# Mutating a nanobody against HypC

The target was the bacterial hydrogenase assembly protein HypC.

Target sequence: MCLAVPSKIIKIKDSFATVEIDGVRKKASIMLLDDVKINDYVIVHAGFAISKLDKEIARQTIQDMRDMLEFNDKKNNAIKS

Starting nanobody, numbered sequentially along the chain: QVQLVESGGGLVQPGGSLRLSCAASGFTISDYVMTWVRQAPGKGPEWIATILDGGLTGYADSTKGRFTISRDNAKNTLYLQMTSLKPEDTALYYCARILEDEDGNPIEEYRGPGTQVTVSS

Modelled complex:
Amino acid sequence: MCLAVPSKIIKIKDSFATVEIDGVRKKASIMLLDDVKINDYVIVHAGFAISKLDKEIARQTIQDMRDMLEFNDKKNNAIKS
Amino acid sequence: QVQLVESGGGLVQPGGSLRLSCAASGFTISDYVMTWVRQAPGKGPEWIATILDGGLTGYADSTKGRFTISRDNAKNTLYLQMTSLKPEDTALYYCARILEDEDGNPIEEYRGPGTQVTVSS
Repeated sequence: MCLAVPSKIIKIKDSFATVEIDGVRKKASIMLLDDVKINDYVIVHAGFAISKLDKEIARQTIQDMRDMLEFNDKKNNAIKS
Repeated sequence: QVQLVESGGGLVQPGGSLRLSCAASGFTISDYVMTWVRQAPGKGPEWIATILDGGLTGYADSTKGRFTISRDNAKNTLYLQMTSLKPEDTALYYCARILEDEDGNPIEEYRGPGTQVTVSS
């Protein structure tokens, strides 16, 4: 299963955007999308924004991924111990 | 060894068309993000057309509607079909294999030497 992490558009310059995941900022090209705006949420693949997400869906997806990572961390620690 | 070699450039009148080719060796082109880049003298590089490893394509606003990126996986070759060419399209055109750097930013991992496109009356 491939999980795509939603990223928030913070800044746009030309065909690039600064995106943010959990406080970490990086660059992504927005050339595959139309009408990208600041505060939109996007899915990034290989440094390219490939789709826009609804803000409520994006926030829920981020929370679900955090919950999944916390569950996996607890499971992995129990196995190793 | 990774190698990219462009061809198909030349002198063309405004409104004309050209098809650029980028022959790849040392890797399978469909496994990577590939981008056409152009650079006019004294200017920075501009990423103008991209094809993802899954086949999704995108274009810079400056070339959208006029340029089409494609690939032929059997020939391991990337193409750029250019139409309605304008003098401002004059540049060195090269293809690049894109990778995320250590910080997650997309960069040109490998590039070819390029092929010159000159649009003039």

All structures and outcomes described here were computed from predicted binding interfaces, and none was measured.

## Round 1: T57N

T57, in the binder's CDR2, only grazed target L32. Changing it to asparagine was predicted to be tolerated, with no clear gain, and the starting design remained the parent sequence. N57 made the same marginal contact, which suggests that neither small polar side chain contributed much.

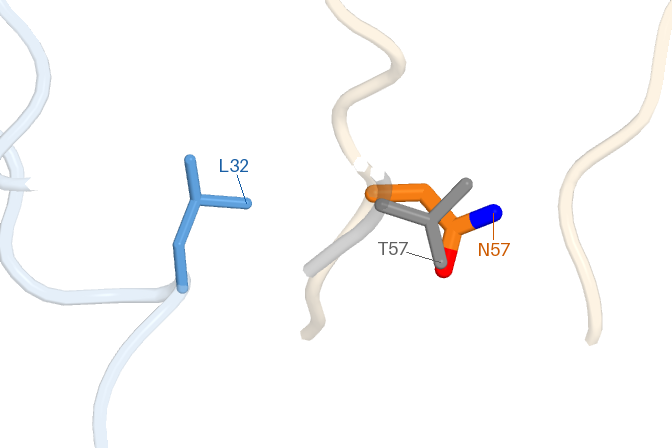
T57N beside target L32, with the old side chain in gray, the new one in orange and the target in blue. In every panel, a dashed line is a polar contact in that particular model; only those that persist from model to model count as bonds in the text.

## Round 2: L52I+N105G

Binder L52 in CDR2 rested against target L32 and F48, while N105 in CDR3 lay against target K27 and hydrogen-bonded to its backbone. The double mutant was a better predicted binder and became the parent sequence.

Both new residues made only light contact, I52 with target L32, H45 and I50, and G105 with target K27. Elsewhere, binder T50, D53 and P106 gained packing against target L32, H45 and F16, respectively. Binder W47 lost target F16, and E100 lost its hydrogen bond to the backbone of target G47. The benefit may have come from neighbors settling more closely, but neither mutation could be credited alone.

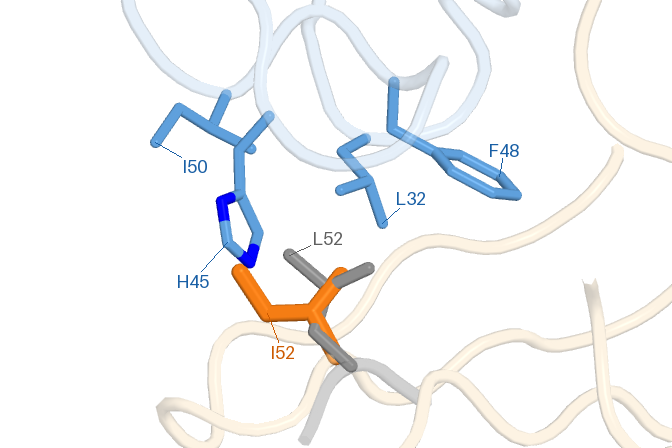
L52I with target L32, H45, F48 and I50.

## Round 3: Y59N+G105Y

In the parent sequence, Y59 brushed target M31 and G105 brushed target K27. These mutations were expected to reduce affinity and were dropped.

Y105 leaned on target F16 and K27, and N59 lightly touched target M31 and L32. However, binder P106 lost its packing with target F16, as did binder T50 with target M31. The new ring may simply have displaced an existing contact.

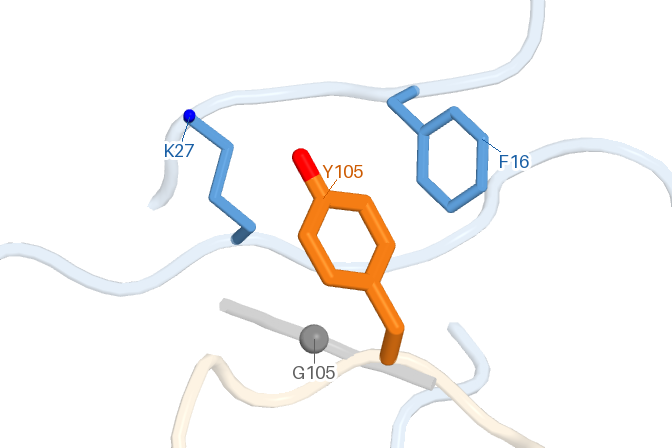
G105Y with target F16 and K27.

## Round 4: D53L+Y59L

Binder D53 sat against target H45 and hydrogen-bonded to it, while Y59 had little contact with target M31. By the model, the variant was less likely to bind, so the parent sequence stood.

L53 scarcely reached target H45, and binder L56 and P106 lost packing with target L32 and F16, respectively. Gains, including a backbone hydrogen bond between L59 and target M31, did not compensate. A leucine side chain cannot hydrogen-bond to histidine, which plausibly explained part of the cost.

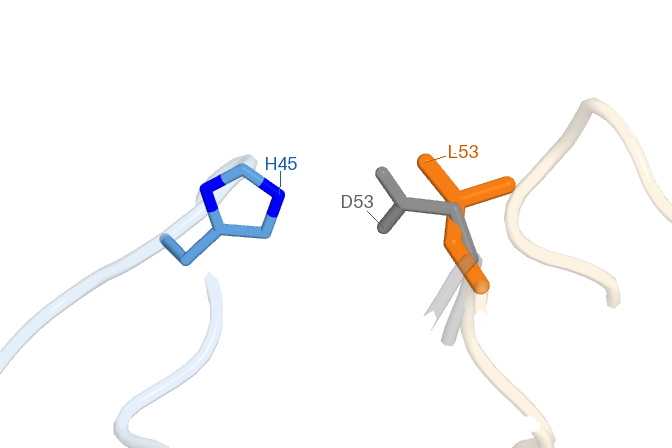
D53L with target H45.

## Round 5: T50Y+E100I

Binder T50 nestled among target M31, L32 and F48, and E100 lay against target A46 and G47. The pair was computed to be highly unfavorable and was discarded.

No reliable bound arrangement emerged, so new contacts could not be assigned. Tyrosine may have been too large for the space that threonine filled, although E100I could also have been responsible.

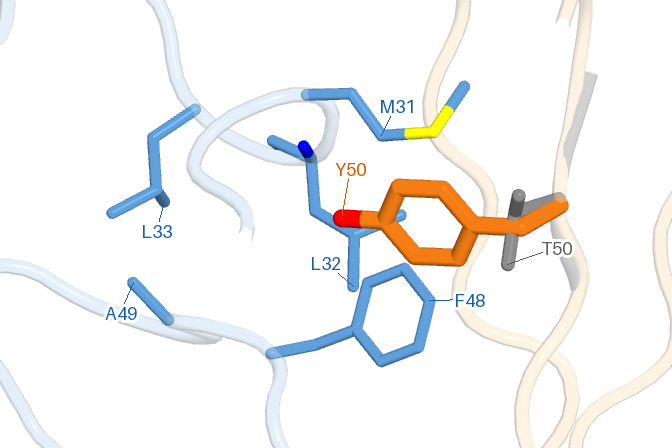
T50Y laid onto the parent's pose, with target M31, L32, L33, F48 and A49.

## Round 6: D103E+P106T

In CDR3, D103 just reached target K27, whereas P106 packed against target F16, G47 and F48. The result was a poorer predicted binder, which was not kept.

E103 only skimmed target K26 and K27. T106 retained target G47 and F48 but lost F16. Proline's rigid ring probably suited this aromatic surface and helped shape the loop, though its replacement was not tested alone.

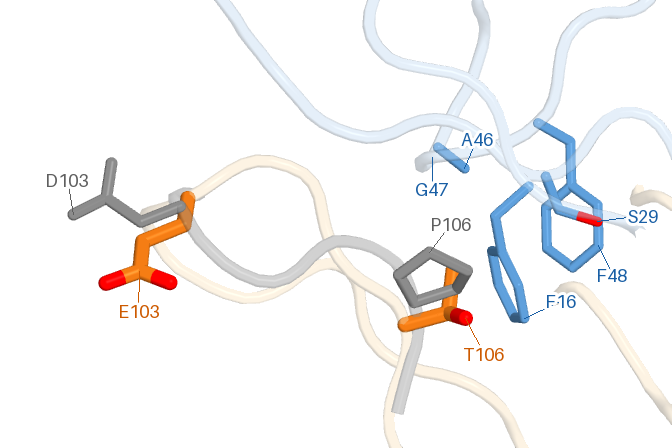
D103E+P106T with target F16, S29, A46, G47 and F48.

## Round 7: I98Y+G105W

Binder I98 pressed against target F48, and G105 had slight contact with target K27. Introducing the two aromatic residues was predicted to be severely damaging, and the parent sequence was retained.

The model could not place this variant with confidence. Crowding at either site was a possible cause, but there were no dependable contacts to confirm it.

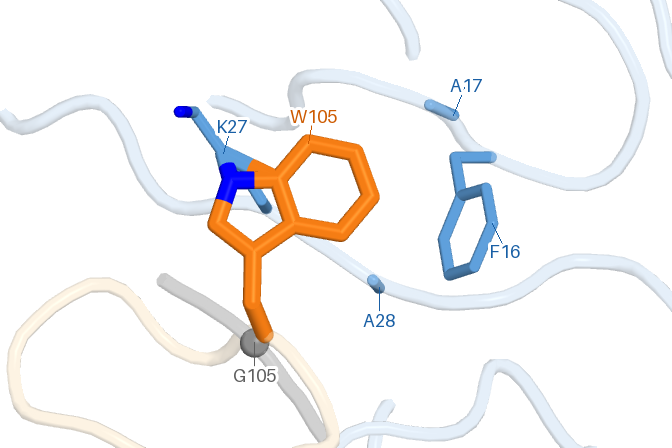
G105W with target F16, A17, K27 and A28.

## Round 8: I52F+G58S

Both CDR2 residues made only glancing contacts, I52 with target L32, H45 and I50, and G58 with target M31 and L32. Together the mutations were expected to reduce affinity sharply, and neither was carried forward.

F52 packed against target H45, F48 and I50, and S58 against target L32. Binder V33 shifted from target F48 to A46 and P106 gained target S29, but binder T50 lost target M31 and L32. The added bulk seemed to make new contacts at the expense of the existing hydrophobic fit.

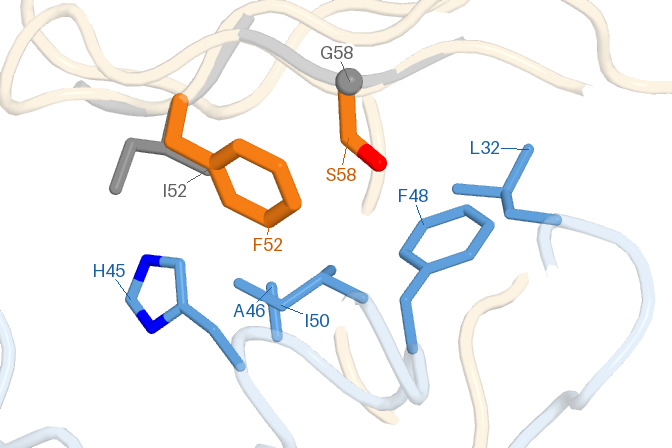
I52F+G58S with target L32, H45, A46, F48 and I50, the old binder laid onto the new pose.

## Round 9: T50Q+G58R

Binder T50 contacted target M31, L32 and F48, with G58 at the edge of the first two. This variant was far less likely to bind, by the model, and was set aside.

Its position on the target was unresolved. Both replacements were longer and strongly polar, presumably a poor match for a close-fitting hydrophobic patch.

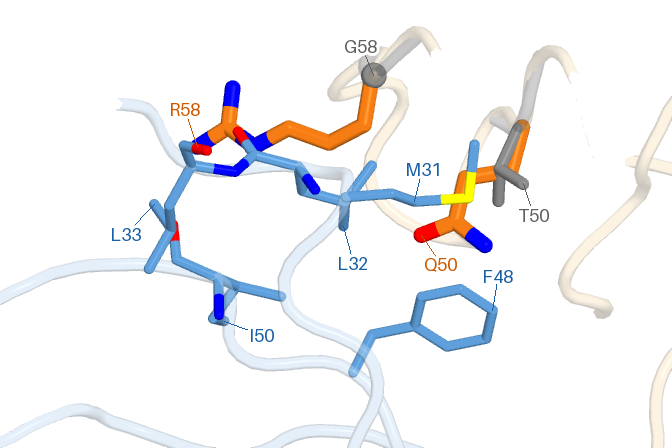
T50Q+G58R laid onto the parent's pose, with target M31, L32, L33, F48 and I50.

## Round 10: D53E

Binder D53 met target H45 through both packing and a hydrogen bond. Lengthening it to glutamate was expected to enhance affinity, and the variant became the parent sequence.

E53 preserved both interactions, while binder V33 gained packing with target A46 and P106 with target S29. The extra methylene may have let the carboxylate hold the histidine while the surrounding loops settled. Unlike the leucine of round 4, glutamate kept the hydrogen-bonding chemistry.

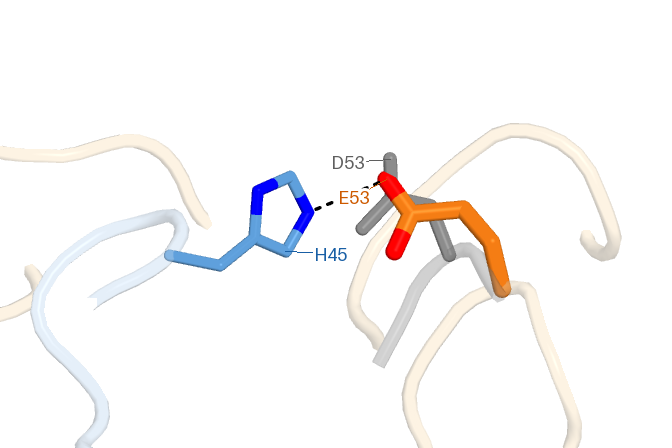
D53E with target H45.

## Round 11: L56V

L56 in CDR2 spanned target L32 and I50. Valine here was computed to be unfavorable, so leucine stayed.

V56 lost target I50 and hardly touched L32. Binder Y59 gained a backbone hydrogen bond with target M31, while P106 lost target S29. Although hydrophobic, valine was probably too short to bridge the two target side chains.

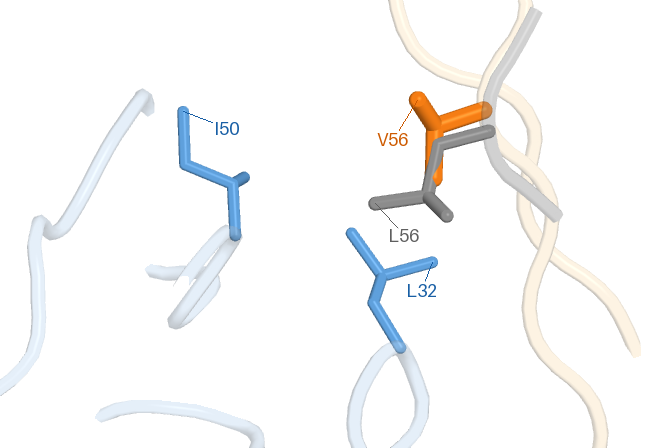
L56V with target L32 and I50.

## Round 12: G58Y+G105D

Binder G58 grazed target M31 and L32, and G105 by now shared a backbone-to-backbone hydrogen bond with target K27. Replacing both glycines gave a much poorer predicted binder, leaving the parent sequence unchanged.

No trustworthy complex was obtained. Glycine fits tight spaces and allows unusual backbone angles, and either property might have mattered at these positions.

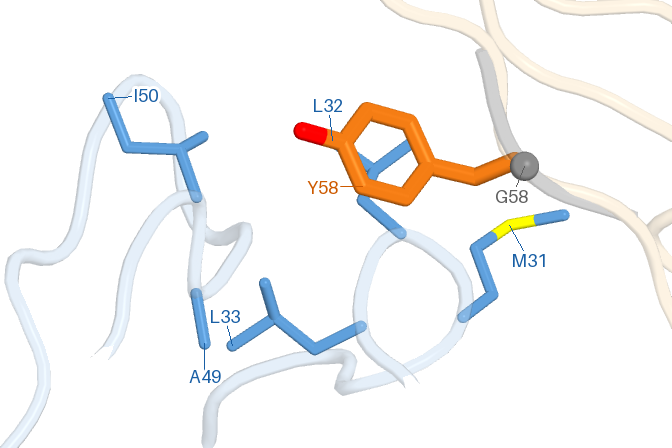
G58Y laid onto the parent's pose, with target M31, L32, L33, A49 and I50.

## Round 13: G54S+D101G

Neither G54 in CDR2 nor D101 in CDR3 touched the target consistently. The combination was predicted to be advantageous and was adopted as the parent sequence.

S54 and G101 also lacked stable target contacts. However, binder D103 gained packing and a backbone-to-backbone hydrogen bond with target K27, while E100 lost its packing with target G47. An indirect effect on loop shape seemed likely, perhaps through added freedom at position 101, but the two mutations were not separated.

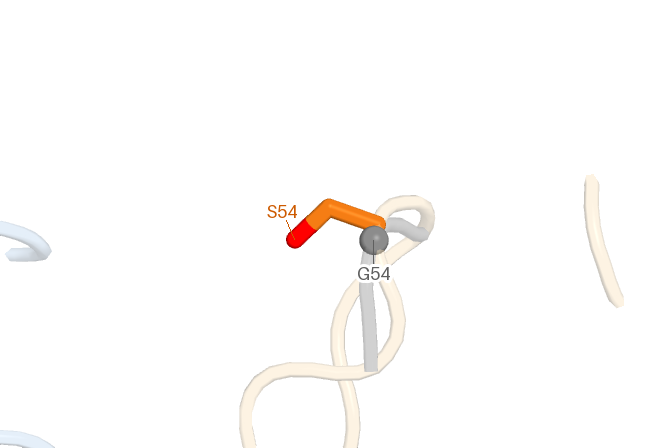
G54S, with no target residue close enough to be drawn.

## Round 14: L56M

Binder L56 still lay across target L32 and I50. Methionine was computed to be about neutral, and the parent sequence kept its leucine.

M56 packed against the same two residues. Taken with round 11, this suggested that the position needed hydrophobic reach more than leucine's exact shape.

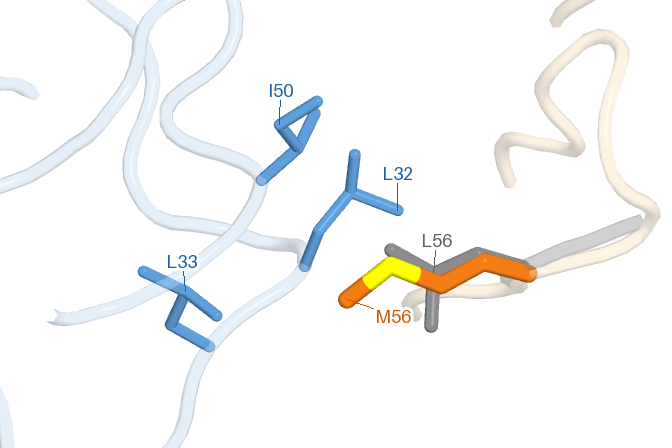
L56M with target L32, L33 and I50.

## Round 15: G58F+P106Y

Binder G58 lightly touched target M31 and L32, while P106 fitted against target F16, S29, G47 and F48. The mutations were predicted to be very damaging and were not retained.

F58 packed against target L32 and I50, and Y106 against target F16, S29, M31 and F48. Binder W47 moved from target F48 to M31 and L32, V33 lost target F48, and T50 lost target M31. Binder D61 also came close to the like-charged target D34. The large rings apparently shifted the binder, disrupting its packing and perhaps adding repulsion.

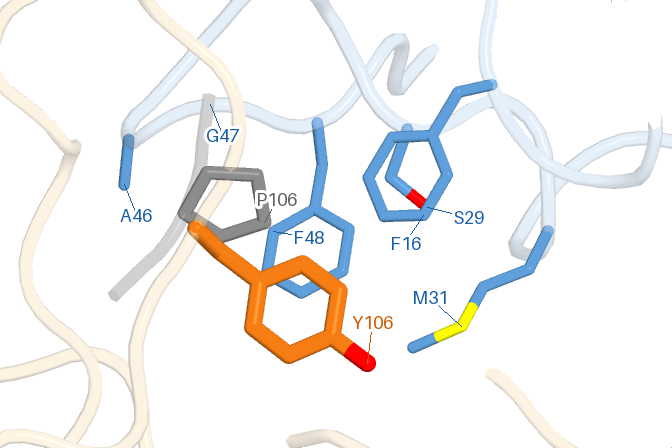
P106Y with target F16, S29, M31, A46, G47 and F48.

## Round 16: G58N+I98L

Binder G58 bordered target M31 and L32, and I98 rested on target F48. This pair was expected to reduce affinity greatly, so the parent sequence stood.

The model found no convincing placement, leaving no contacts to explain the loss. A lack of room at position 58 would fit the earlier rounds, but altered branching at position 98 could also have mattered.

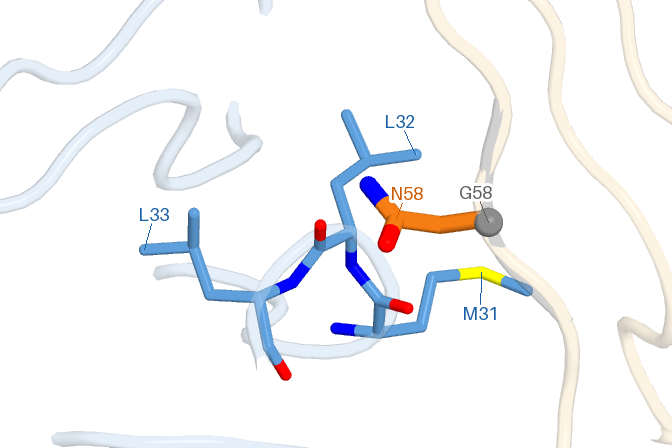
G58N laid onto the parent's pose, with target M31, L32 and L33.

## The final design and what the predictions favored

The best design came from round 13 and carried L52I+D53E+G54S+D101G+N105G. It was a far better predicted binder than the start, with an interface modelled at moderate confidence.

Final sequence: QVQLVESGGGLVQPGGSLRLSCAASGFTISDYVMTWVRQAPGKGPEWIATIIESGLTGYADSTKGRFTISRDNAKNTLYLQMTSLKPEDTALYYCARILEGEDGGPIEEYRGPGTQVTVSS

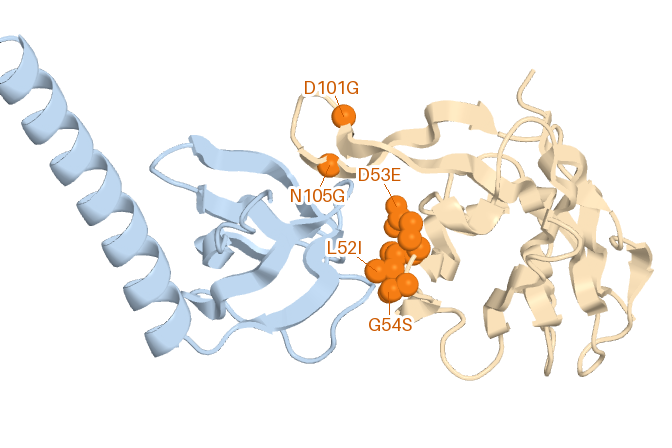
The whole final complex, with the target in pale blue, the binder in pale orange and side chains that differ from the start as orange spheres.

The predictions favored a close fit over HypC's hydrophobic patch. Binder V33, W47, T50, I98 and P106 surrounded target F48, with the compact T50 also covering target M31 and L32, and P106 reaching target F16, S29 and G47. Binder I52 packed against target I50. Position 56 needed a hydrophobic side chain long enough to span target L32 and I50, as leucine and methionine did and valine did not.

Among the polar contacts, the model preferred glutamate at binder position 53 for target H45. Binder K64 and E100 formed salt bridges with target D34 and K26, respectively, and the backbones of D103 and G105 bonded to that of target K27.

The predictions argued against added bulk at binder positions 50, 52, 98 and 106, and against replacing G58 or G105, although all of this evidence came from paired mutations. Every variant with a side chain at position 58 was a much poorer predicted binder. Overall, the model favored keeping those glycines and making modest changes that preserved the packing around target M31, L32 and F48.